Tuning a minibinder against a fungal hypersensitive response-inducing protein

The site on this hypersensitive response-inducing protein, from a sordariomycete fungus, is a patch of loops and strands rich in serine, threonine and glutamine. Covering such polar groups strips away their water, so a binder must replace the lost hydrogen bonds while finding enough nonpolar surface to grip.

Target sequence: MQFFATALLAASAVSAAAIKRDVVFSVSDFSAACIAHSTQCSYSFGVIQPGTMETTPVTCSAMVTANNDGTLPDVTDGTCENSSRTWTVTRGDAGLLFTVSQQVTPSSAQSGSYTIPSSDLTKSDAPNAAVESYTGPTAFDLQ

Starting binder, a helical protein of 79 residues: DSRRRFLMIWVQEMIHFIEQGNIPDAEMIEFIRYIIYRMERAGIARRLVREFKRQYRRNPKDRRAWLALLRRLLAELSQ

This is the structural model for those sequences.
Amino acid sequence: MQFFATALLAASAVSAAAIKRDVVFSVSDFSAACIAHSTQCSYSFGVIQPGTMETTPVTCSAMVTANNDGTLPDVTDGTCENSSRTWTVTRGDAGLLFTVSQQVTPSSAQSGSYTIPSSDLTKSDAPNAAVESYTGPTAFDLQ
Amino acid sequence: DSRRRFLMIWVQEMIHFIEQGNIPDAEMIEFIRYIIYRMERAGIARRLVREFKRQYRRNPKDRRAWLALLRRLLAELSQ
Repeated sequence: MQFFATALLAASAVSAAAIKRDVVFSVSDFSAACIAHSTQCSYSFGVIQPGTMETTPVTCSAMVTANNDGTLPDVTDGTCENSSRTWTVTRGDAGLLFTVSQQVTPSSAQSGSYTIPSSDLTKSDAPNAAVESYTGPTAFDLQ
Repeated sequence: DSRRRFLMIWVQEMIHFIEQGNIPDAEMIEFIRYIIYRMERAGIARRLVREFKRQYRRNPKDRRAWLALLRRLLAELSQ
């Protein structure tokens, strides 16, 4: 019942010029960094559903244990303040797949994603603080 | 049309959950924003959409007001 939230045609051989691609979420104030001299990394961002009556971003954050090599870890159970939104981070070959999901009816949800490219992930050279951080744009859309 | 029928089901579901008290304010507000967004993009019930937006700006937590508006929307979608 709750699949009508997909903005894309299921048989999507439709030409790209005819498709009105919808942004599902807009992210602001995004930061992700492993903390020098700590086992923890911090993720923090605001997220808003564009084109709706939402005007104040929902705040989402987590402190998570870094990977053994000081890199940003996967997140499987990300939550947001006073919201049904959840988020995940999954490391892959292209970088970090960042996804936000939200229930839009009592029985359905929508998701939007952005791949953080590896080129936006920078490791410190400090011998006692070689940790990964995000150095790319702090605002981007999830599709 | 199938979009109207799916919206009717959504509206009925919303009315049910608000009446039962089973939905937190934050979730209800998220669903209301989505219904407004969907109706506006589909060009459905334009006058009533303006009333929804007015109610959202006035008090998005007012469950009695939302029930009244959702019931009016359901009646319009059923025509």

All structures and changes in binding described here come from computation, not experiment. Each mutant is built on, and compared with, the best design so far, called the incumbent. Substitutions are always in the binder.

1. Changing glutamate 30 to phenylalanine, in helix 2, is predicted to weaken binding. Glu30 hydrogen-bonds to the target's Ser83 and Ser84, including the Ser84 backbone, and rests against its Gln102. A phenyl ring cannot form those bonds, a plausible cause, although the mutant has no reliable pose to inspect. The starting design remains the incumbent.

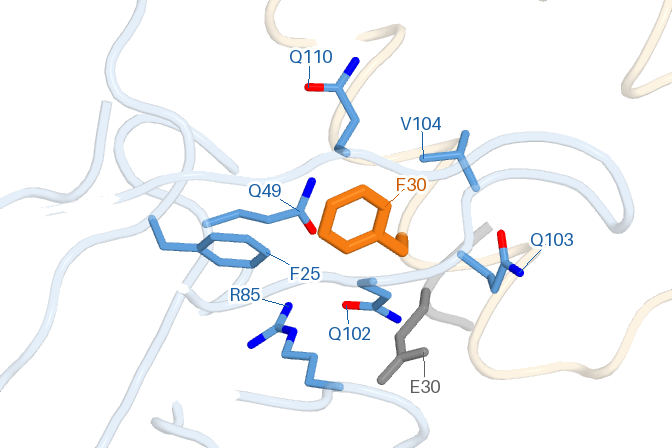
Glutamate 30 to phenylalanine near target Arg85 and Gln102, with the old side chain gray, the new one orange and target residues blue. In every panel, a dashed line is a polar contact in that particular model; only those that persist from model to model count as bonds in the text.

2. Changing glutamate 13 to valine and glutamate 30 to isoleucine ranks far lower. Glu13, in helix 1, lies against target Pro106 and hydrogen-bonds to Ser107, so the mutant trades two hydrogen-bonding groups for hydrocarbon. Its placement is uncertain, and the blame cannot be divided. Both glutamates stay.

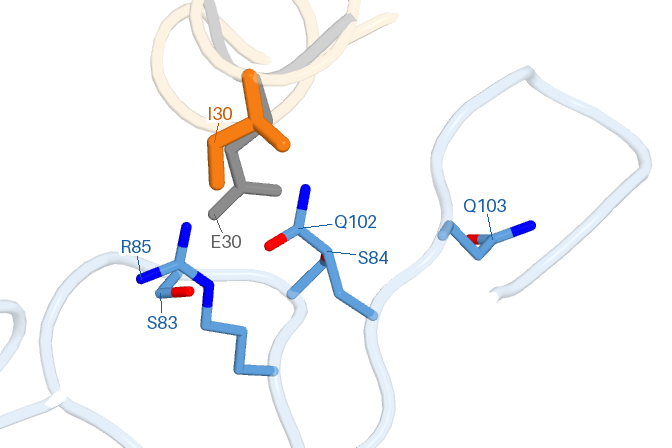
Glutamate 30 to isoleucine, overlaid on the earlier pose near target Ser83, Ser84 and Gln102.

3. Changing arginine 33 to asparagine, in helix 2, is predicted to strengthen binding greatly. Arg33 lies across target Thr52, Met53 and Glu54, forming a salt bridge with Glu54 but approaching the positive Arg85. Asn33 keeps contact with Thr52 and Met53 and hydrogen-bonds to Thr52 and the Met53 backbone. These bonds and relief from repulsion apparently outweigh both the lost salt bridge and a new approach of binder Glu30 to the negative Glu54. This mutant becomes the incumbent.

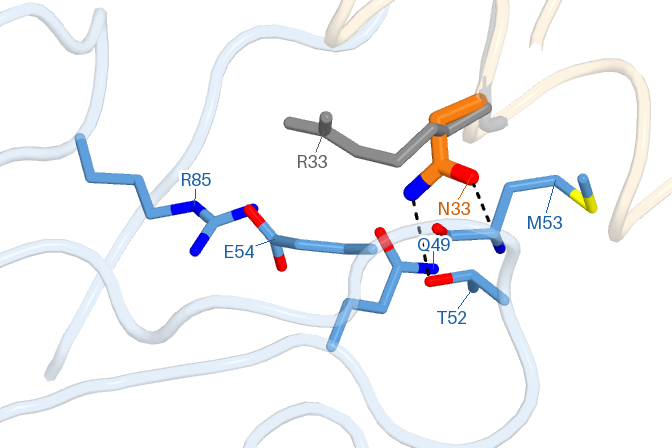
Arginine 33 to asparagine beside target Thr52, Met53, Glu54 and Arg85.

4. Changing tyrosine 37 to glutamine, in helix 2, makes binding less likely, by the model. Both side chains touch target Thr52, and glutamine adds a hydrogen bond to the Pro50 backbone. However, binder Asn33 loses its bond to Thr52, and binder Ile36 leaves target Met53. The broad ring may help seat its neighbors, and Tyr37 is retained.

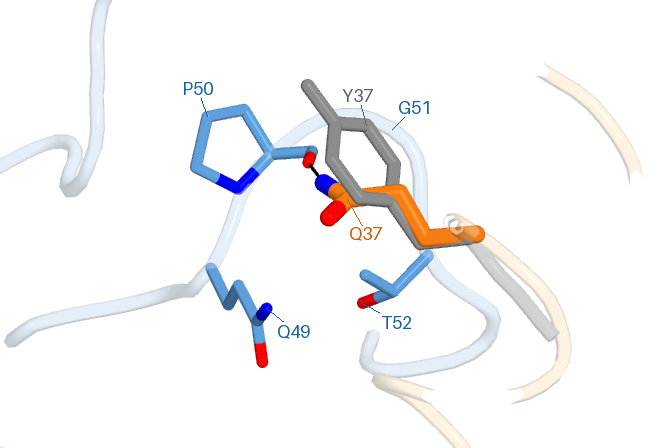
Tyrosine 37 to glutamine beside target Pro50 and Thr52.

5. Changing glutamate 30 to glycine ranks lower. The hydrogen bonds to target Ser83 and Ser84 vanish, leaving only a glancing contact with Gln102. Binder Asn33 gains a bond to target Gln49 but stops packing against Met53. Removing the repulsion with target Glu54 seems poor compensation, and glycine also tends to loosen helices. The incumbent stands.

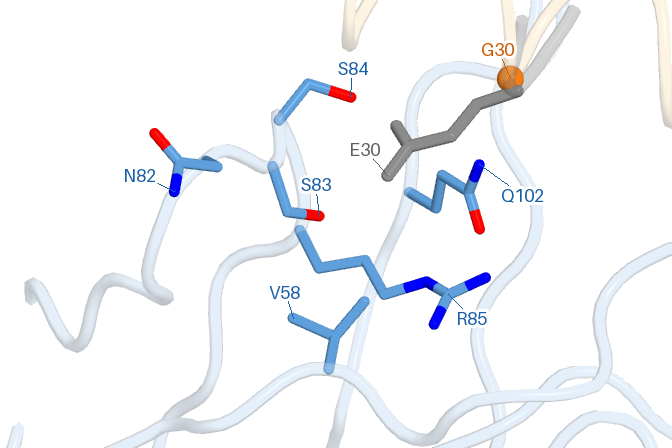
Glutamate 30 to glycine near target Ser83, Ser84 and Gln102.

6. Changing methionine 28 to leucine, in helix 2, is predicted to strengthen binding. Neither residue has a lasting contact with the target. Elsewhere, binder Tyr34 gains contact with target Thr105, while binder Glu27 loses contact with Ser84. A shift in how the helix sits is possible, but the contacts offer no clear explanation. Leu28 is carried forward.

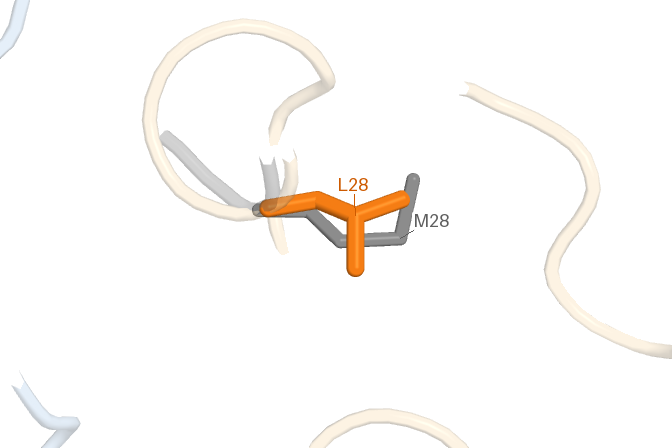
Methionine 28 to leucine, with no target residue near enough to draw.

7. Changing glutamine 20 to lysine, in helix 1, leaves the ranking about the same. Neither side chain engages the target consistently, so the added charge has no evident partner there. Gln20 stays.

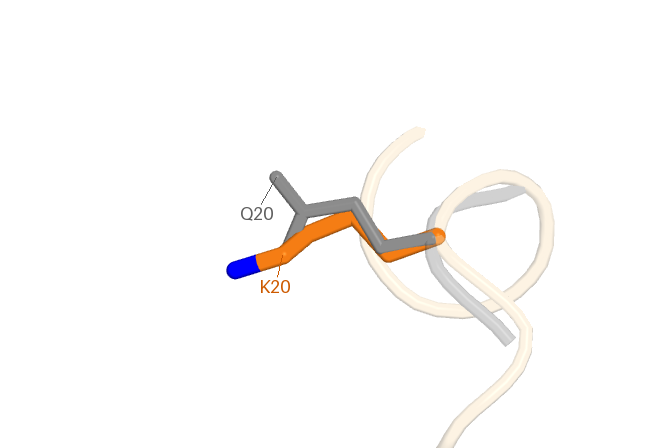
Glutamine 20 to lysine, with no target residue in close range.

8. Changing tyrosine 37 to valine and lysine 53 to tyrosine is predicted to weaken binding sharply. Val37 still touches target Thr52, and Tyr53, in helix 3, touches target Met53 as the lysine does. Binder Trp10 gains a hydrogen bond to the target's Val104 backbone, but Asn33 loses its bond to target Thr52 and Tyr34 leaves Thr105. That Asn33 bond also disappears in mutant 4, hinting that the Tyr37 ring supports it, though either substitution could be costly here. Neither is kept.

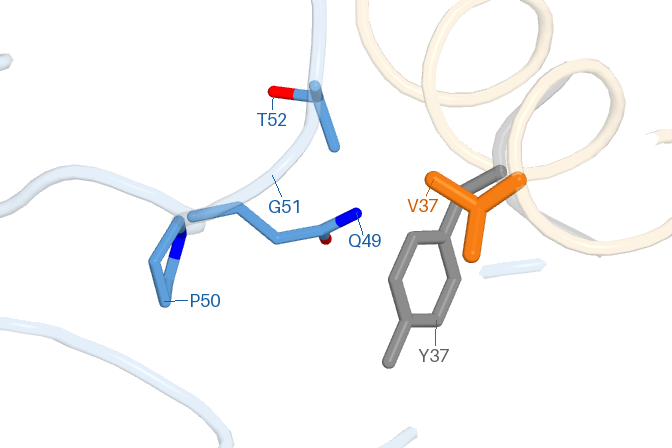
Tyrosine 37 to valine beside target Pro50 and Thr52.

9. Changing arginine 38 to glutamine, in helix 2, has little effect on predicted binding. Although it adjoins Tyr37, this position makes no persistent target contact with either side chain. The incumbent keeps its arginine.

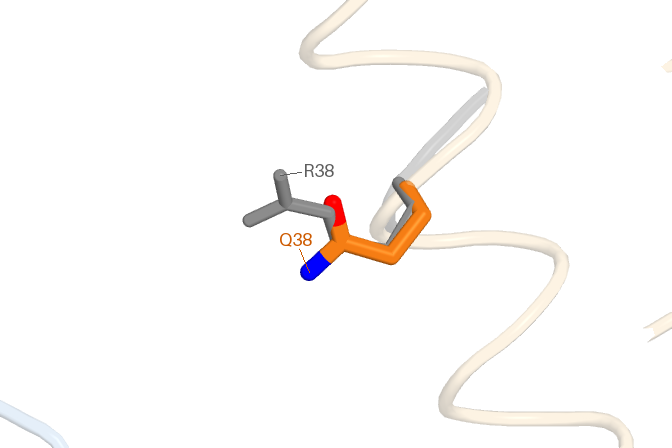
Arginine 38 to glutamine, with no target residue near enough to show.

10. Changing glutamate 30 to tyrosine and tyrosine 56 to arginine makes binding much less likely, by the model. The substitutions remove the carboxylate facing target Ser83 and Ser84, and a helix 3 ring resting on target Met53. No dependable pose emerges. The result fits the other replacements of Glu30, but the separate effect of Arg56 is unknown. Both are discarded.

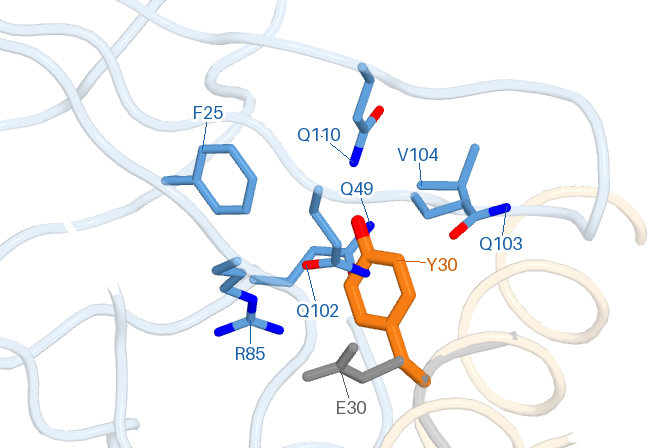
Glutamate 30 to tyrosine, overlaid on the earlier pose near target Arg85, Gln102 and Val104.

11. Changing glutamate 30 to glutamine ranks far lower. Gln30 lies against target Gln102 and makes none of the bonds to Ser83 and Ser84. Since the two side chains are almost the same size, the serines probably call for the carboxylate itself, a stronger hydrogen-bond acceptor than an amide. Glu30 remains, despite the like charge on target Glu54.

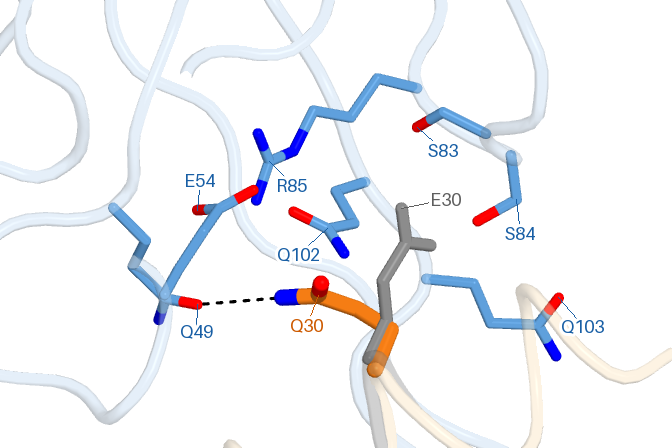
Glutamate 30 to glutamine near target Glu54, Ser83, Ser84 and Gln102.

12. Changing tryptophan 10 to alanine, in helix 1, makes binding more likely, by the model. The methyl group preserves the contact that tryptophan makes with target Thr105. Binder Phe6 now reaches Thr105 too, and binder Tyr34 gains contact with target Gln110. The bulky ring may have been preventing a closer fit. This mutant is the new incumbent.

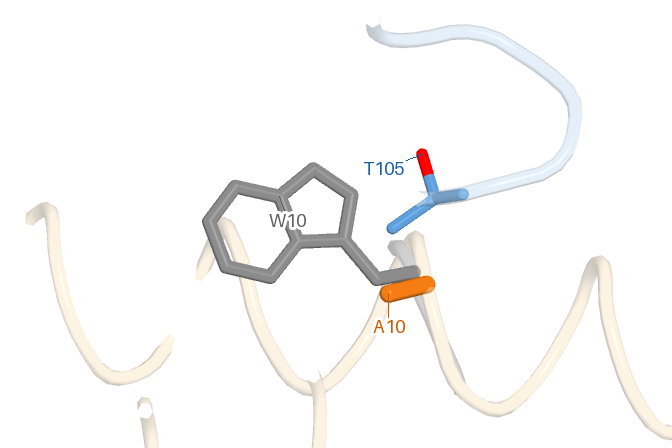
Tryptophan 10 to alanine beside target Thr105.

13. Changing alanine 68 to isoleucine, in helix 4, ranks about level with the incumbent. Neither residue settles against the target, so the extra hydrocarbon adds nothing visible to the interface. Ala68 stays.

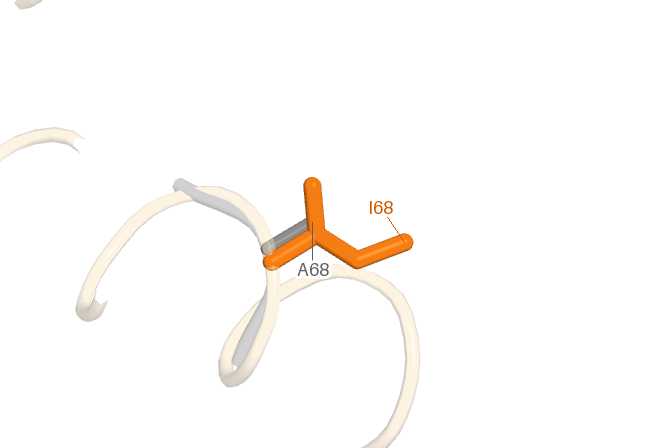
Alanine 68 to isoleucine, with no target residue close enough to draw.

14. Changing phenylalanine 17 to tryptophan, in helix 1, is predicted to weaken binding greatly. Both rings lie on target Pro106, but the rest of the helix rearranges its contacts. Binder Phe6 and Ala10 lose target Thr105, while binder Glu13 stops packing on Pro106 and instead touches and hydrogen-bonds to Thr105. The larger ring probably displaces the helix. Phe17 is retained.

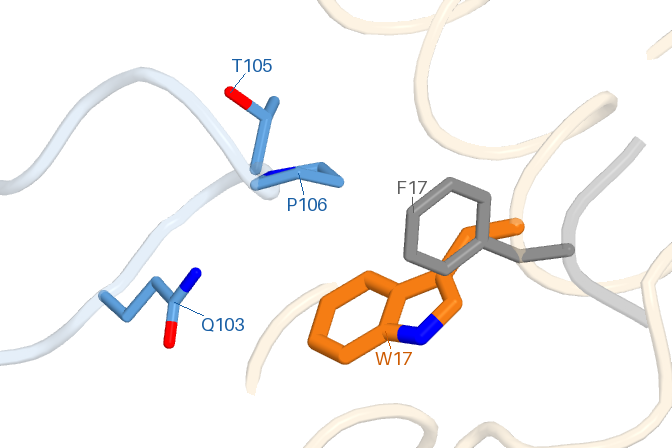
Phenylalanine 17 to tryptophan near target Gln103, Thr105 and Pro106.

15. Changing phenylalanine 6 to alanine and tyrosine 34 to leucine ranks far lower. In helix 1, Ala6 gives up the contact with target Thr105, and Ala10 loses it as well. In helix 2, Tyr34 covers target Val104, Thr105 and Gln110 and hydrogen-bonds to Gln110, whereas Leu34, lacking a hydroxyl, touches only Val104 and Gln49. Thinner coverage of this strand is a likely cause, though the two effects cannot be separated. Both aromatic residues stay.

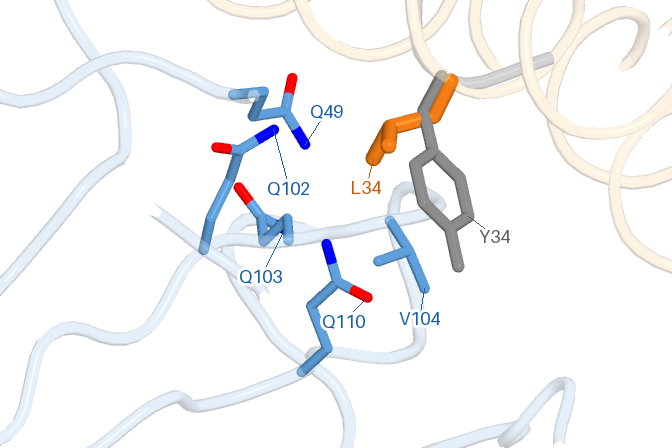
Tyrosine 34 to leucine near target Gln49, Val104 and Gln110, with the old binder overlaid on the new pose.

16. Changing alanine 26 to isoleucine and glutamate 27 to lysine, both in helix 2, is predicted to strengthen binding. Ile26 extends alanine's contact with target Asn82 to include Ser83. Glu27 only grazes target Ser84 and Gln103, whereas Lys27 hydrogen-bonds to Gln103. Binder Glu30 shifts its packing from Ser83 to Ser84. The added surface or the new bond could each contribute, and the pair enters the incumbent together.

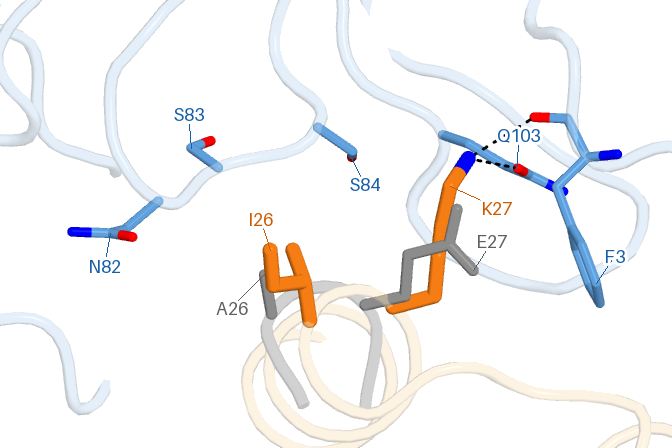
Alanine 26 to isoleucine and glutamate 27 to lysine near target Asn82, Ser83, Ser84 and Gln103.

17. Changing lysine 27 to glycine ranks lower. The bond to target Gln103 disappears and binder Glu30 no longer packs against Ser84, although binder Tyr34 regains Thr105. This suggests that the lysine is useful, but glycine's flexibility may explain part of the loss. Lys27 is kept.

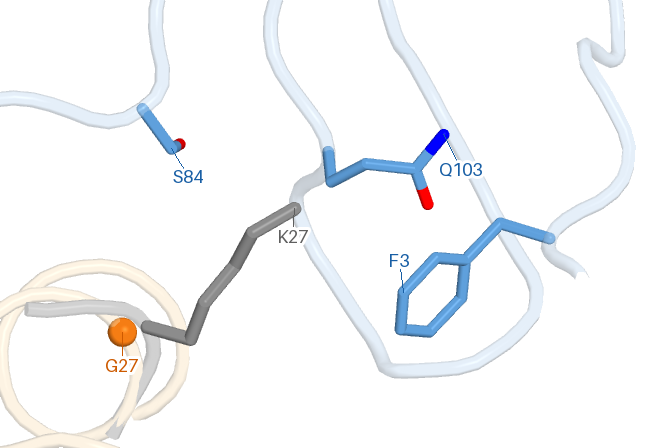
Lysine 27 to glycine near target Ser84 and Gln103.

The best design is mutant 16, carrying Ala10, Ile26, Lys27, Leu28 and Asn33. It ranks far above the start, and its interface is modelled with confidence.

Final sequence: DSRRRFLMIAVQEMIHFIEQGNIPDIKLIEFINYIIYRMERAGIARRLVREFKRQYRRNPKDRRAWLALLRRLLAELSQ

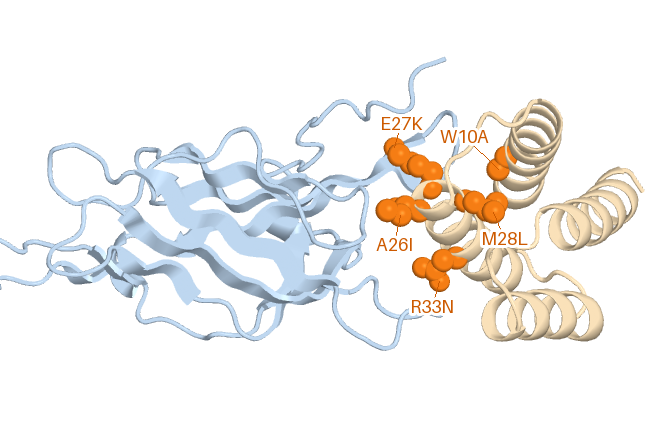
The final complex, with the target pale blue, the binder pale orange and side chains that differ from the start as orange spheres.

For this target, the predictions favor well-matched polar groups along helix 2: a carboxylate at binder position 30 for target Ser83 and Ser84, and a short amide at 33 for target Gln49, Thr52 and the Met53 backbone. They also favor isoleucine at 26 together with lysine at 27, reaching target Asn82, Ser83 and Gln103, and leucine at 28 for reasons that remain unclear.

The favored packing places binder Phe6, a small Ala10, Phe17, Phe31 and Tyr34 over the target stretch from Gln103 to Gln110, with Glu13 bonding to Ser107. Binder Tyr37 covers target Thr52, while Ile36, Lys53, Tyr56 and Arg57 surround target Met53. Several of these, including Phe31, are supported by modelled contacts alone. The predictions argue against neutralizing position 30, placing tryptophan at 10 or 17, using arginine at 33, or shrinking the ring at 37, and show little response to the substitutions tried at 20, 38 and 68.